The binder covers a patch of bacterial 6-carboxy-5,6,7,8-tetrahydropterin synthase made of strands and neighboring loops. The strands offer small alanine and glycine residues among histidines, threonines and an aspartate, while the loops add leucine, tyrosine, proline and several polar side chains.

Target sequence: MFYVTKEFTFDAAHKLLSYHGKCENLHGHTYKLRVTVYGKPDDEGMVIDFIELKKMVKNNVLNKLDHSYINEFIEQPSAENISKWIYDRLKPVIDNDRRELHEITLWETPTSFVCYKGENK

The starting binder is a 121-residue nanobody: EVQLVESGGRLVRTGGSLRLSCAASGFTSNRIFVGWFRQAPGKEREVVAAIFTNSDFTWHADFVKGRFTISRDNAKNTVYLQMNSLKPEDTAVYYCAAKDMRSRSSGFAYWGQGTQVTVSS

Computed backbone of the complex, before any changes:
């Protein structure tokens, strides 16, 4: 069994809604996204083709997130909520009998990140 | 060095139109997040509109939607704010501000000196 990973970046804008009510600063961030897949190699020796993983992430995640206003589809766009949103969109397209989505790591800044492995794992 | 220079602010009557320009120089990247801000006397500075210079994404504050439009001309390294249906409450100093998306900083690092817009009854 192998852990296979690929990293991505995207730029997006958001507002974090404060419980104080004085919350509406617009921020632009460069996020870093790490996608980790766990599984058995196929007959060609791959858990997942890196080209196909790139297409899955682009089509299901980055086309929505890159250069967007995240609040339009995630009400409170904390790094935790964004990472869960990414995970939930990728899990159905990555998982099969041989492999599963293992972990999403999302950096909001170069030194601040969140890891999400799904609700029950 | 990075410089932002606003122009186009002047006195106009209620219902009138203006276009503000923000000329940018000294950036070494086309991945720039640019915002228009305004500050009326005795009030806090507030974001009006924002744009990524490398995409079609734009954002406008609710209080200007339908009246103001942000746009860009990358050949001239200039971001515009078209202001229509102007009201006395739009009277403020208008600033452009920018963040290089390669920067680790969370906020807008570069600011122009501002241009005065005055809307008379």

All structures and changes in binding described here are computed rather than measured. Numbering runs sequentially along each chain and follows no antibody scheme.

In the starting model, Arg31 of the binder's CDR1 pairs with target Asp11, and Phe33 lies over target Ala13, Leu26 and Gly28. From CDR2, Phe52, Asn54, Ser55 and Phe57 gather around target His67, while Trp59 joins framework Val47 against target Leu26. In CDR3, Lys99 and Met101 meet the strand carrying target Gly28, and Arg104 reaches target Pro110. All mutations are in the binder.

Carrying Ala50Ile, Ser55Glu and Ser106Phe, the binder is predicted to bind far more weakly than the starting design. Originally, Ala50 in CDR2 grazes target Leu26, Ser55 rests on target His67, and Ser106 in CDR3 skims target His27, Gly28 and His29. The mutant cannot be placed reliably on the target. Every replacement is larger, so crowding is plausible, but no single mutation can be blamed.

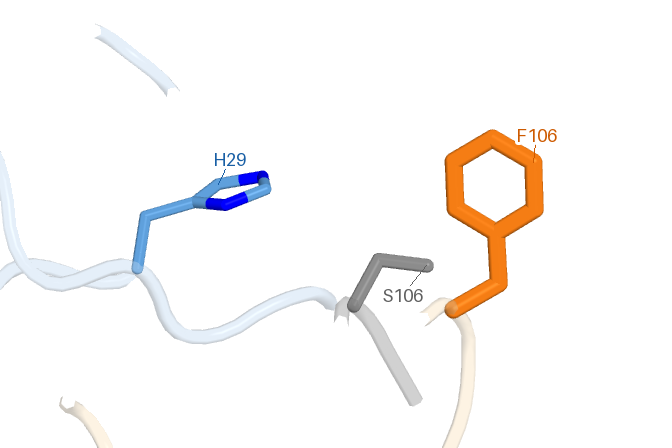
Ser106Phe near target His29, with the mutant laid onto the earlier design's pose, the old side chain in gray, the new one in orange and the target in blue. In every panel, a dashed line is a polar contact in that particular model; some don't hold up in repeat predictions, and the text doesn't count them.

The Phe52Leu change seems to hurt predicted binding. The starting ring spans target Asp11, Ala12, Ala13 and His67, bridging a strand and a loop, whereas the leucine mutant has no dependable pose. Leucine is also hydrophobic, so its shorter, branched shape may be what suits this stretch poorly.

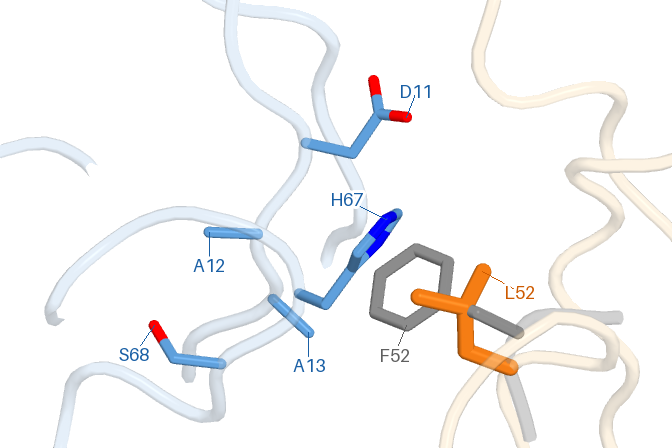
Phe52Leu beside target Asp11, Ala12, Ala13, His67 and Ser68.

According to the structural model, Met101Gln greatly decreases binding to the target. Met101 lies along target Asp11, Gly28 and His29 and makes a backbone hydrogen bond to Thr30. With glutamine, the binding position becomes uncertain. The side chains are similar in length, which suggests that the cost lies in burying a polar amide where a nonpolar thioether sat.

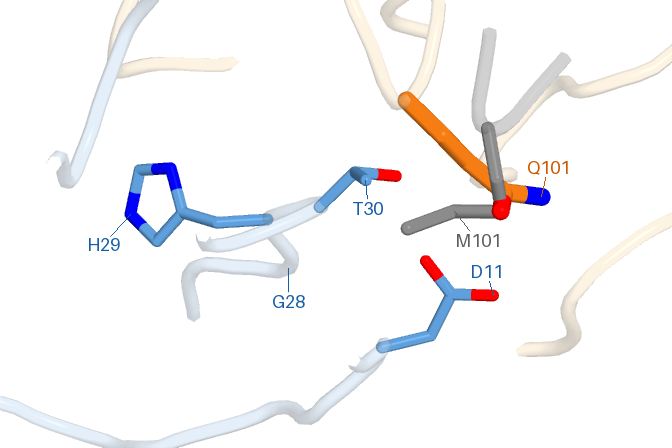
Met101Gln with target Asp11, Gly28, His29 and Thr30.

Bottom line on Ser106Met: predicted binding is about the same. Where serine only skims the surface, methionine rests on target His29 and makes a backbone hydrogen bond to target His27. Binder Lys99 also trades its packing against target Gly28 for a hydrogen bond to that residue's backbone. These contacts bring no clear net gain, and the starting design stays.

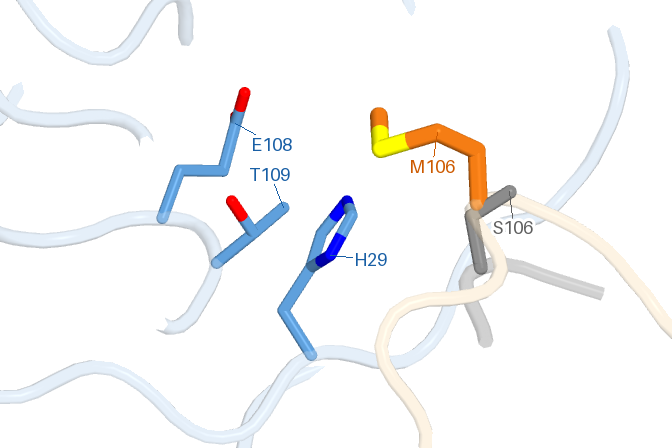
Ser106Met near target His29, Glu108 and Thr109.

With Phe33Ser, the binder is expected to be severely impaired relative to the starting design. Phe33 covers target Ala13, Leu26 and Gly28, where the small alanine and glycine let a flat ring come close to the strands. Serine probably leaves this nonpolar surface uncovered, although the mutant yields no trustworthy complex to confirm it.

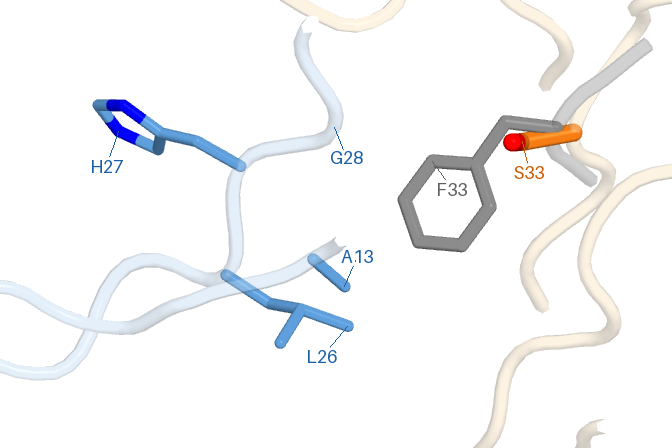
Phe33Ser, laid onto the earlier design's pose, with target Ala13, Leu26, His27 and Gly28.

Together, Arg31Gly, Phe33Trp and Arg104Gln seem to hurt badly in the prediction. Glycine removes the side chain that forms a salt bridge with target Asp11 and a hydrogen bond with Thr30. Tryptophan enlarges the ring over target Gly28, and glutamine replaces the arginine leaning on target Pro110. No reliable pose emerges. An oversized ring is one possible cause, but the effects cannot be separated.

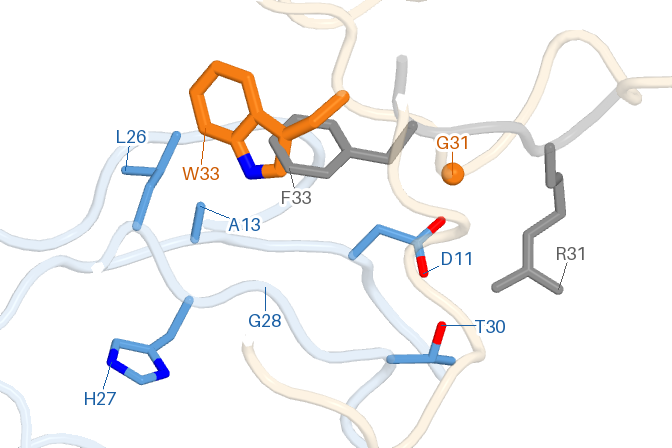
Phe33Trp and Arg31Gly with target Asp11, Ala13, Leu26, Gly28 and Thr30.

As modelled, Ser106Gln leaves binding essentially unaffected and is not kept. Glutamine turns serine's glancing contact into a hydrogen bond with target His29. Such a bond may do little more than replace one that each partner could make with water.

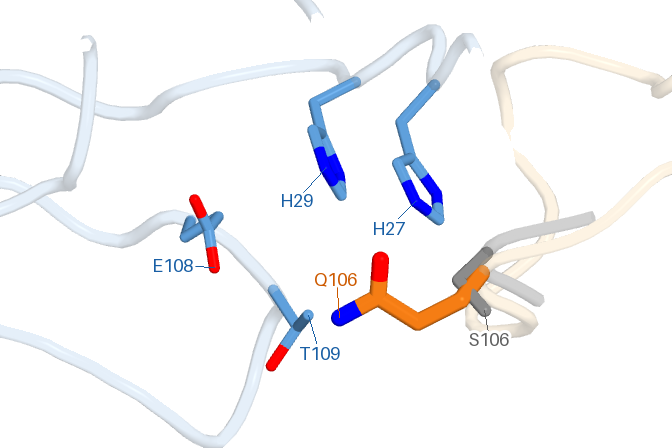
Ser106Gln near target His27, His29, Glu108 and Thr109.

Bottom line on Ser55Gly: improved predicted binding, making this mutant the best design so far. Glycine gives up most of serine's contact with target His67, but the surrounding contacts shift. Binder Asn54 now hydrogen-bonds to His67 through the backbone in place of its earlier bond and gains a bond to target Asp11, while binder Phe33 extends onto target His27. Glycine allows backbone angles that other residues resist, so it may let CDR2 settle more comfortably.

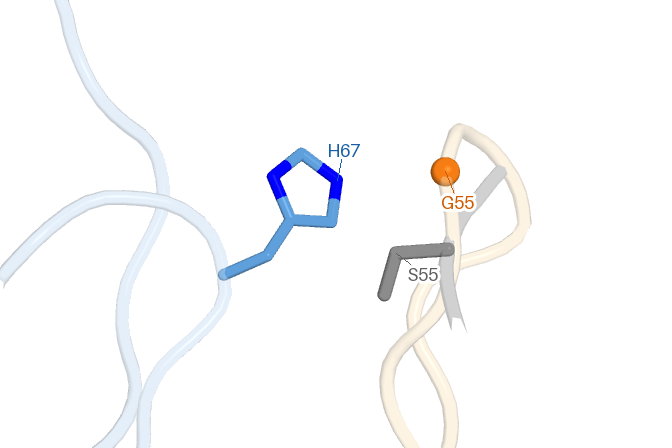
Ser55Gly beside target His67.

Carrying Arg104Ser, the binder is predicted to improve on the best design so far, and the mutation is kept alongside Gly55. The arginine, which by now leans on target Thr111, gives way to a serine that only brushes Thr109, Pro110 and Thr111. Binder Arg31 loses its bond to target Thr30, Phe33 its contact with target Ala13, and Met101 its contact with target Gly28. The contacts do not explain the gain.

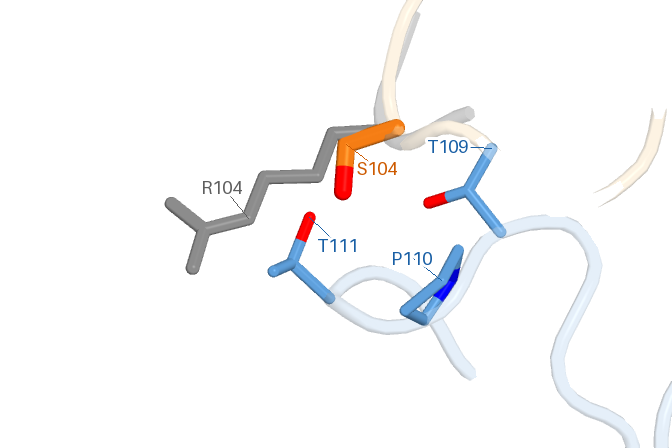
Arg104Ser near target Thr109, Pro110 and Thr111.

The combination of Arg31His, Phe52Met and Ser106Glu seems to help computed binding, and all three are carried forward. His31 gives up the salt bridge and only grazes target Asp11 and Thr30. Met52 keeps the ring's contacts with target Asp11, Ala12, Ala13 and His67, and Glu106 makes a backbone hydrogen bond to target His27. Binder Phe33 regains target Ala13, Met101 regains target Gly28, and Asn54 recovers its earlier bond to target His67. Unbranched, flexible methionine may reach across this site in a way leucine cannot, though no one mutation can take the credit.

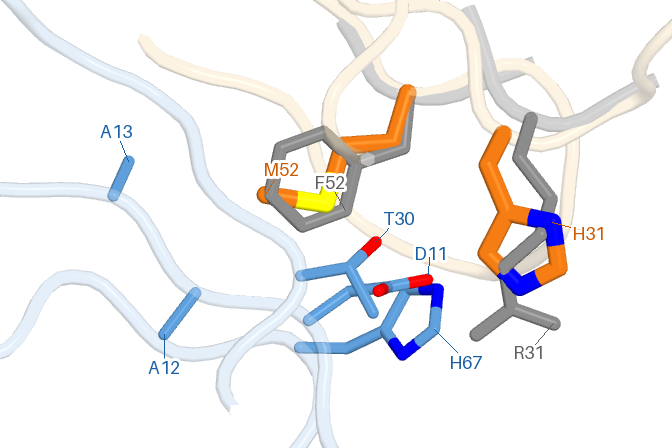
Phe52Met and Arg31His with target Asp11, Ala12, Ala13, Thr30 and His67.

According to the model, Phe33Tyr, Ala50Ile and Arg102Thr sharply decrease binding. In the best design so far, Phe33 covers target Ala13, Leu26, His27 and Gly28, Ala50 just reaches target Leu26, and Arg102 in CDR3 lies against target Thr30. The mutant's placement is uncertain. An added hydroxyl and a bulkier residue might crowd the area around Leu26, but losing the arginine could also matter.

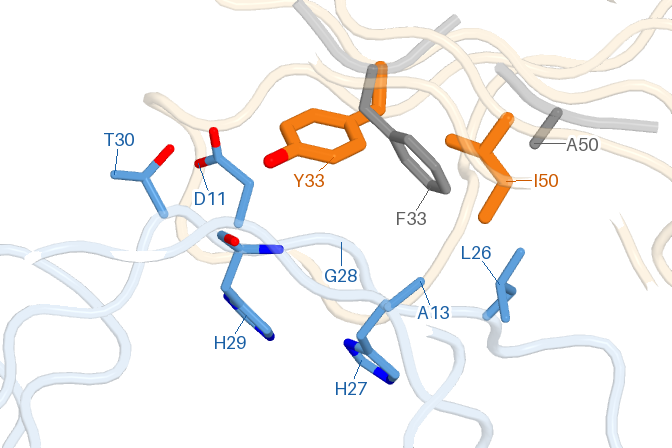
Phe33Tyr and Ala50Ile with target Ala13, Leu26, His27, Gly28 and nearby residues.

Bottom line on Trp59Met: poorer predicted binding. Tryptophan's broad ring system touches target Lys15, Leu26 and Tyr69 at once. Methionine makes only slight contact with Lys15 and Leu26 and no longer reaches Tyr69. A slender chain apparently cannot span these loop residues as a wide aromatic surface does.

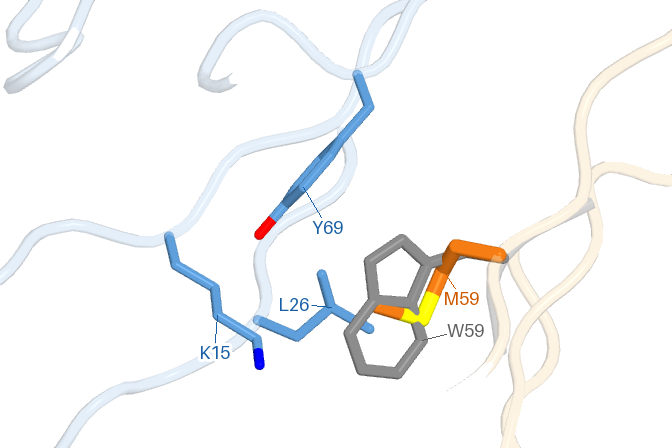
Trp59Met among target Lys15, Leu26 and Tyr69.

With Phe33Trp, Trp59Ile and Met101His, the binder is computed to be far weaker than the best design so far, with no convincing bound arrangement. Bulkier side chains replace Phe33 and Met101, which both lie against target Gly28, while a smaller one replaces the tryptophan spanning target Lys15, Leu26 and Tyr69. The mutant may overfill one area and underfill the other, but the share of each mutation is unknown.

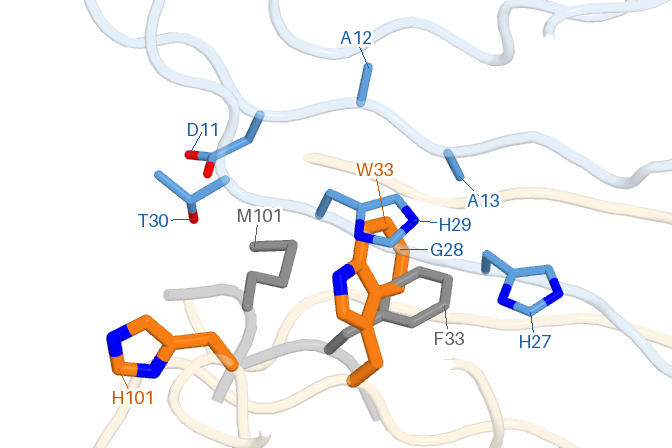
Met101His and Phe33Trp with target Asp11 to Ala13 and His27 to Thr30.

The His31Arg, Met52Phe and Asp56Gly changes seem to hurt modelled binding. Arg31 restores the salt bridge to target Asp11, Phe52 touches the same residues as methionine, and position 56 in CDR2 stays at the fringe of target His67. Binder Gly55 gains a backbone hydrogen bond to His67, but Asn54 loses its bonds to that histidine and Phe33 slips off target Ala13. Those losses may outweigh the salt bridge. Because Asp56Gly accompanies the two reversions, this does not show that either original residue is inferior.

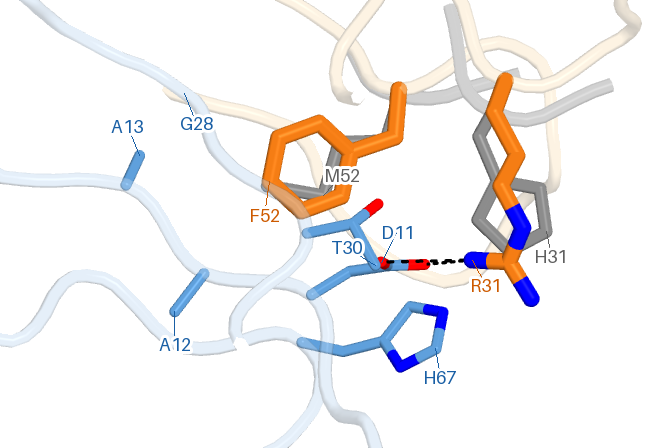
Met52Phe and His31Arg with target Asp11, Ala12, Ala13, Gly28, Thr30 and His67.

In the structural model, Phe108Leu decreases binding. Phe108 in CDR3 only grazes target Leu26, and leucine makes no steady contact. The larger losses are elsewhere: binder Lys99 no longer hydrogen-bonds to target His29 or the Gly28 backbone, and binder Glu106 loses its backbone bond to target His27. The ring probably supports the shape of CDR3, positioning other residues against the strand.

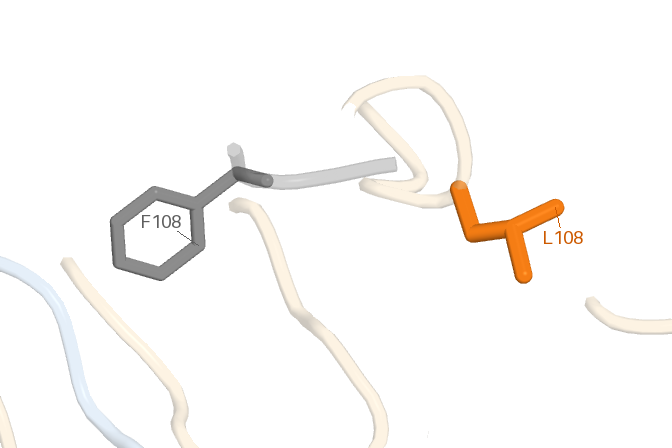
Phe108Leu, with the old binder laid onto the new pose and no target residue close enough to draw.

Bottom line on Ala50Asp, Arg102Gln and Phe108Gly: much poorer predicted binding, and no pose that can be trusted. Ala50 and Phe108 both border target Leu26, and Arg102 rests on target Thr30. A charge beside the leucine, an unsupported CDR3 and the loss of the arginine could each contribute.

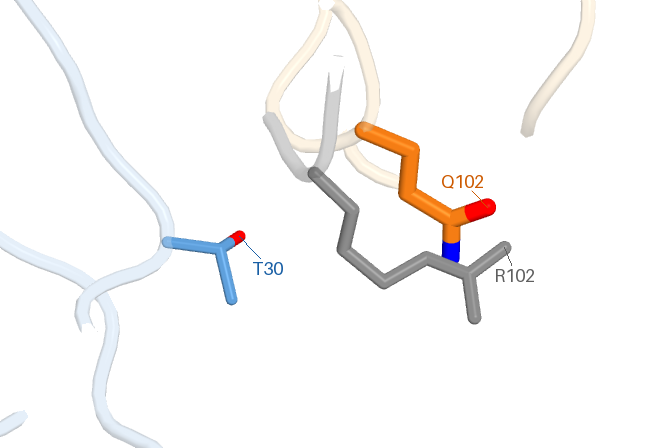
Arg102Gln beside target Thr30.

The best design overall carries Arg31His, Phe52Met, Ser55Gly, Arg104Ser and Ser106Glu. It is predicted to bind far better than the start, and its interface is modelled with confidence.

Final sequence: EVQLVESGGRLVRTGGSLRLSCAASGFTSNHIFVGWFRQAPGKEREVVAAIMTNGDFTWHADFVKGRFTISRDNAKNTVYLQMNSLKPEDTAVYYCAAKDMRSSSEGFAYWGQGTQVTVSS

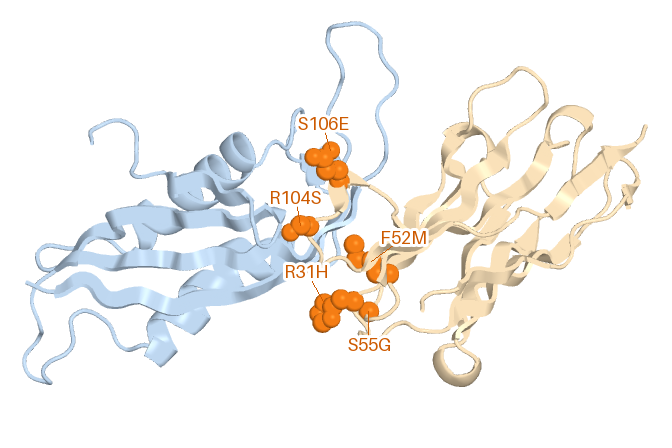
The whole final complex, with the target in pale blue, the binder in pale orange and the side chains that differ from the start as orange spheres.

Against this target, the predictions favor a nonpolar core of well-matched shapes. Binder Phe33 covers target Ala13 and Leu26 to Gly28, Met101 lies along target Asp11, Gly28 and His29, and Trp59 spans target Lys15, Leu26 and Tyr69. Position 52 suits methionine or phenylalanine, either of which reaches from the target's Asp11 strand to His67. Binder Val47, Phe57 and Arg102 add packing, though none is tested alone.

Around that core, the predictions favor glycine at binder position 55, serine over arginine at 104 and phenylalanine at 108, with hydrogen bonds from Asn54 to target Asp11 and His67 and from Lys99 to target Gly28 and His29. Position 106 accepts several flexible side chains, and a salt bridge from position 31 is dispensable. The changes to avoid are a small polar residue at 33, an amide at 101, leucine at 52 or 108, and a slender chain at 59. Enlarging residue 33 or 50 also looks risky, although that evidence comes only from combined mutations.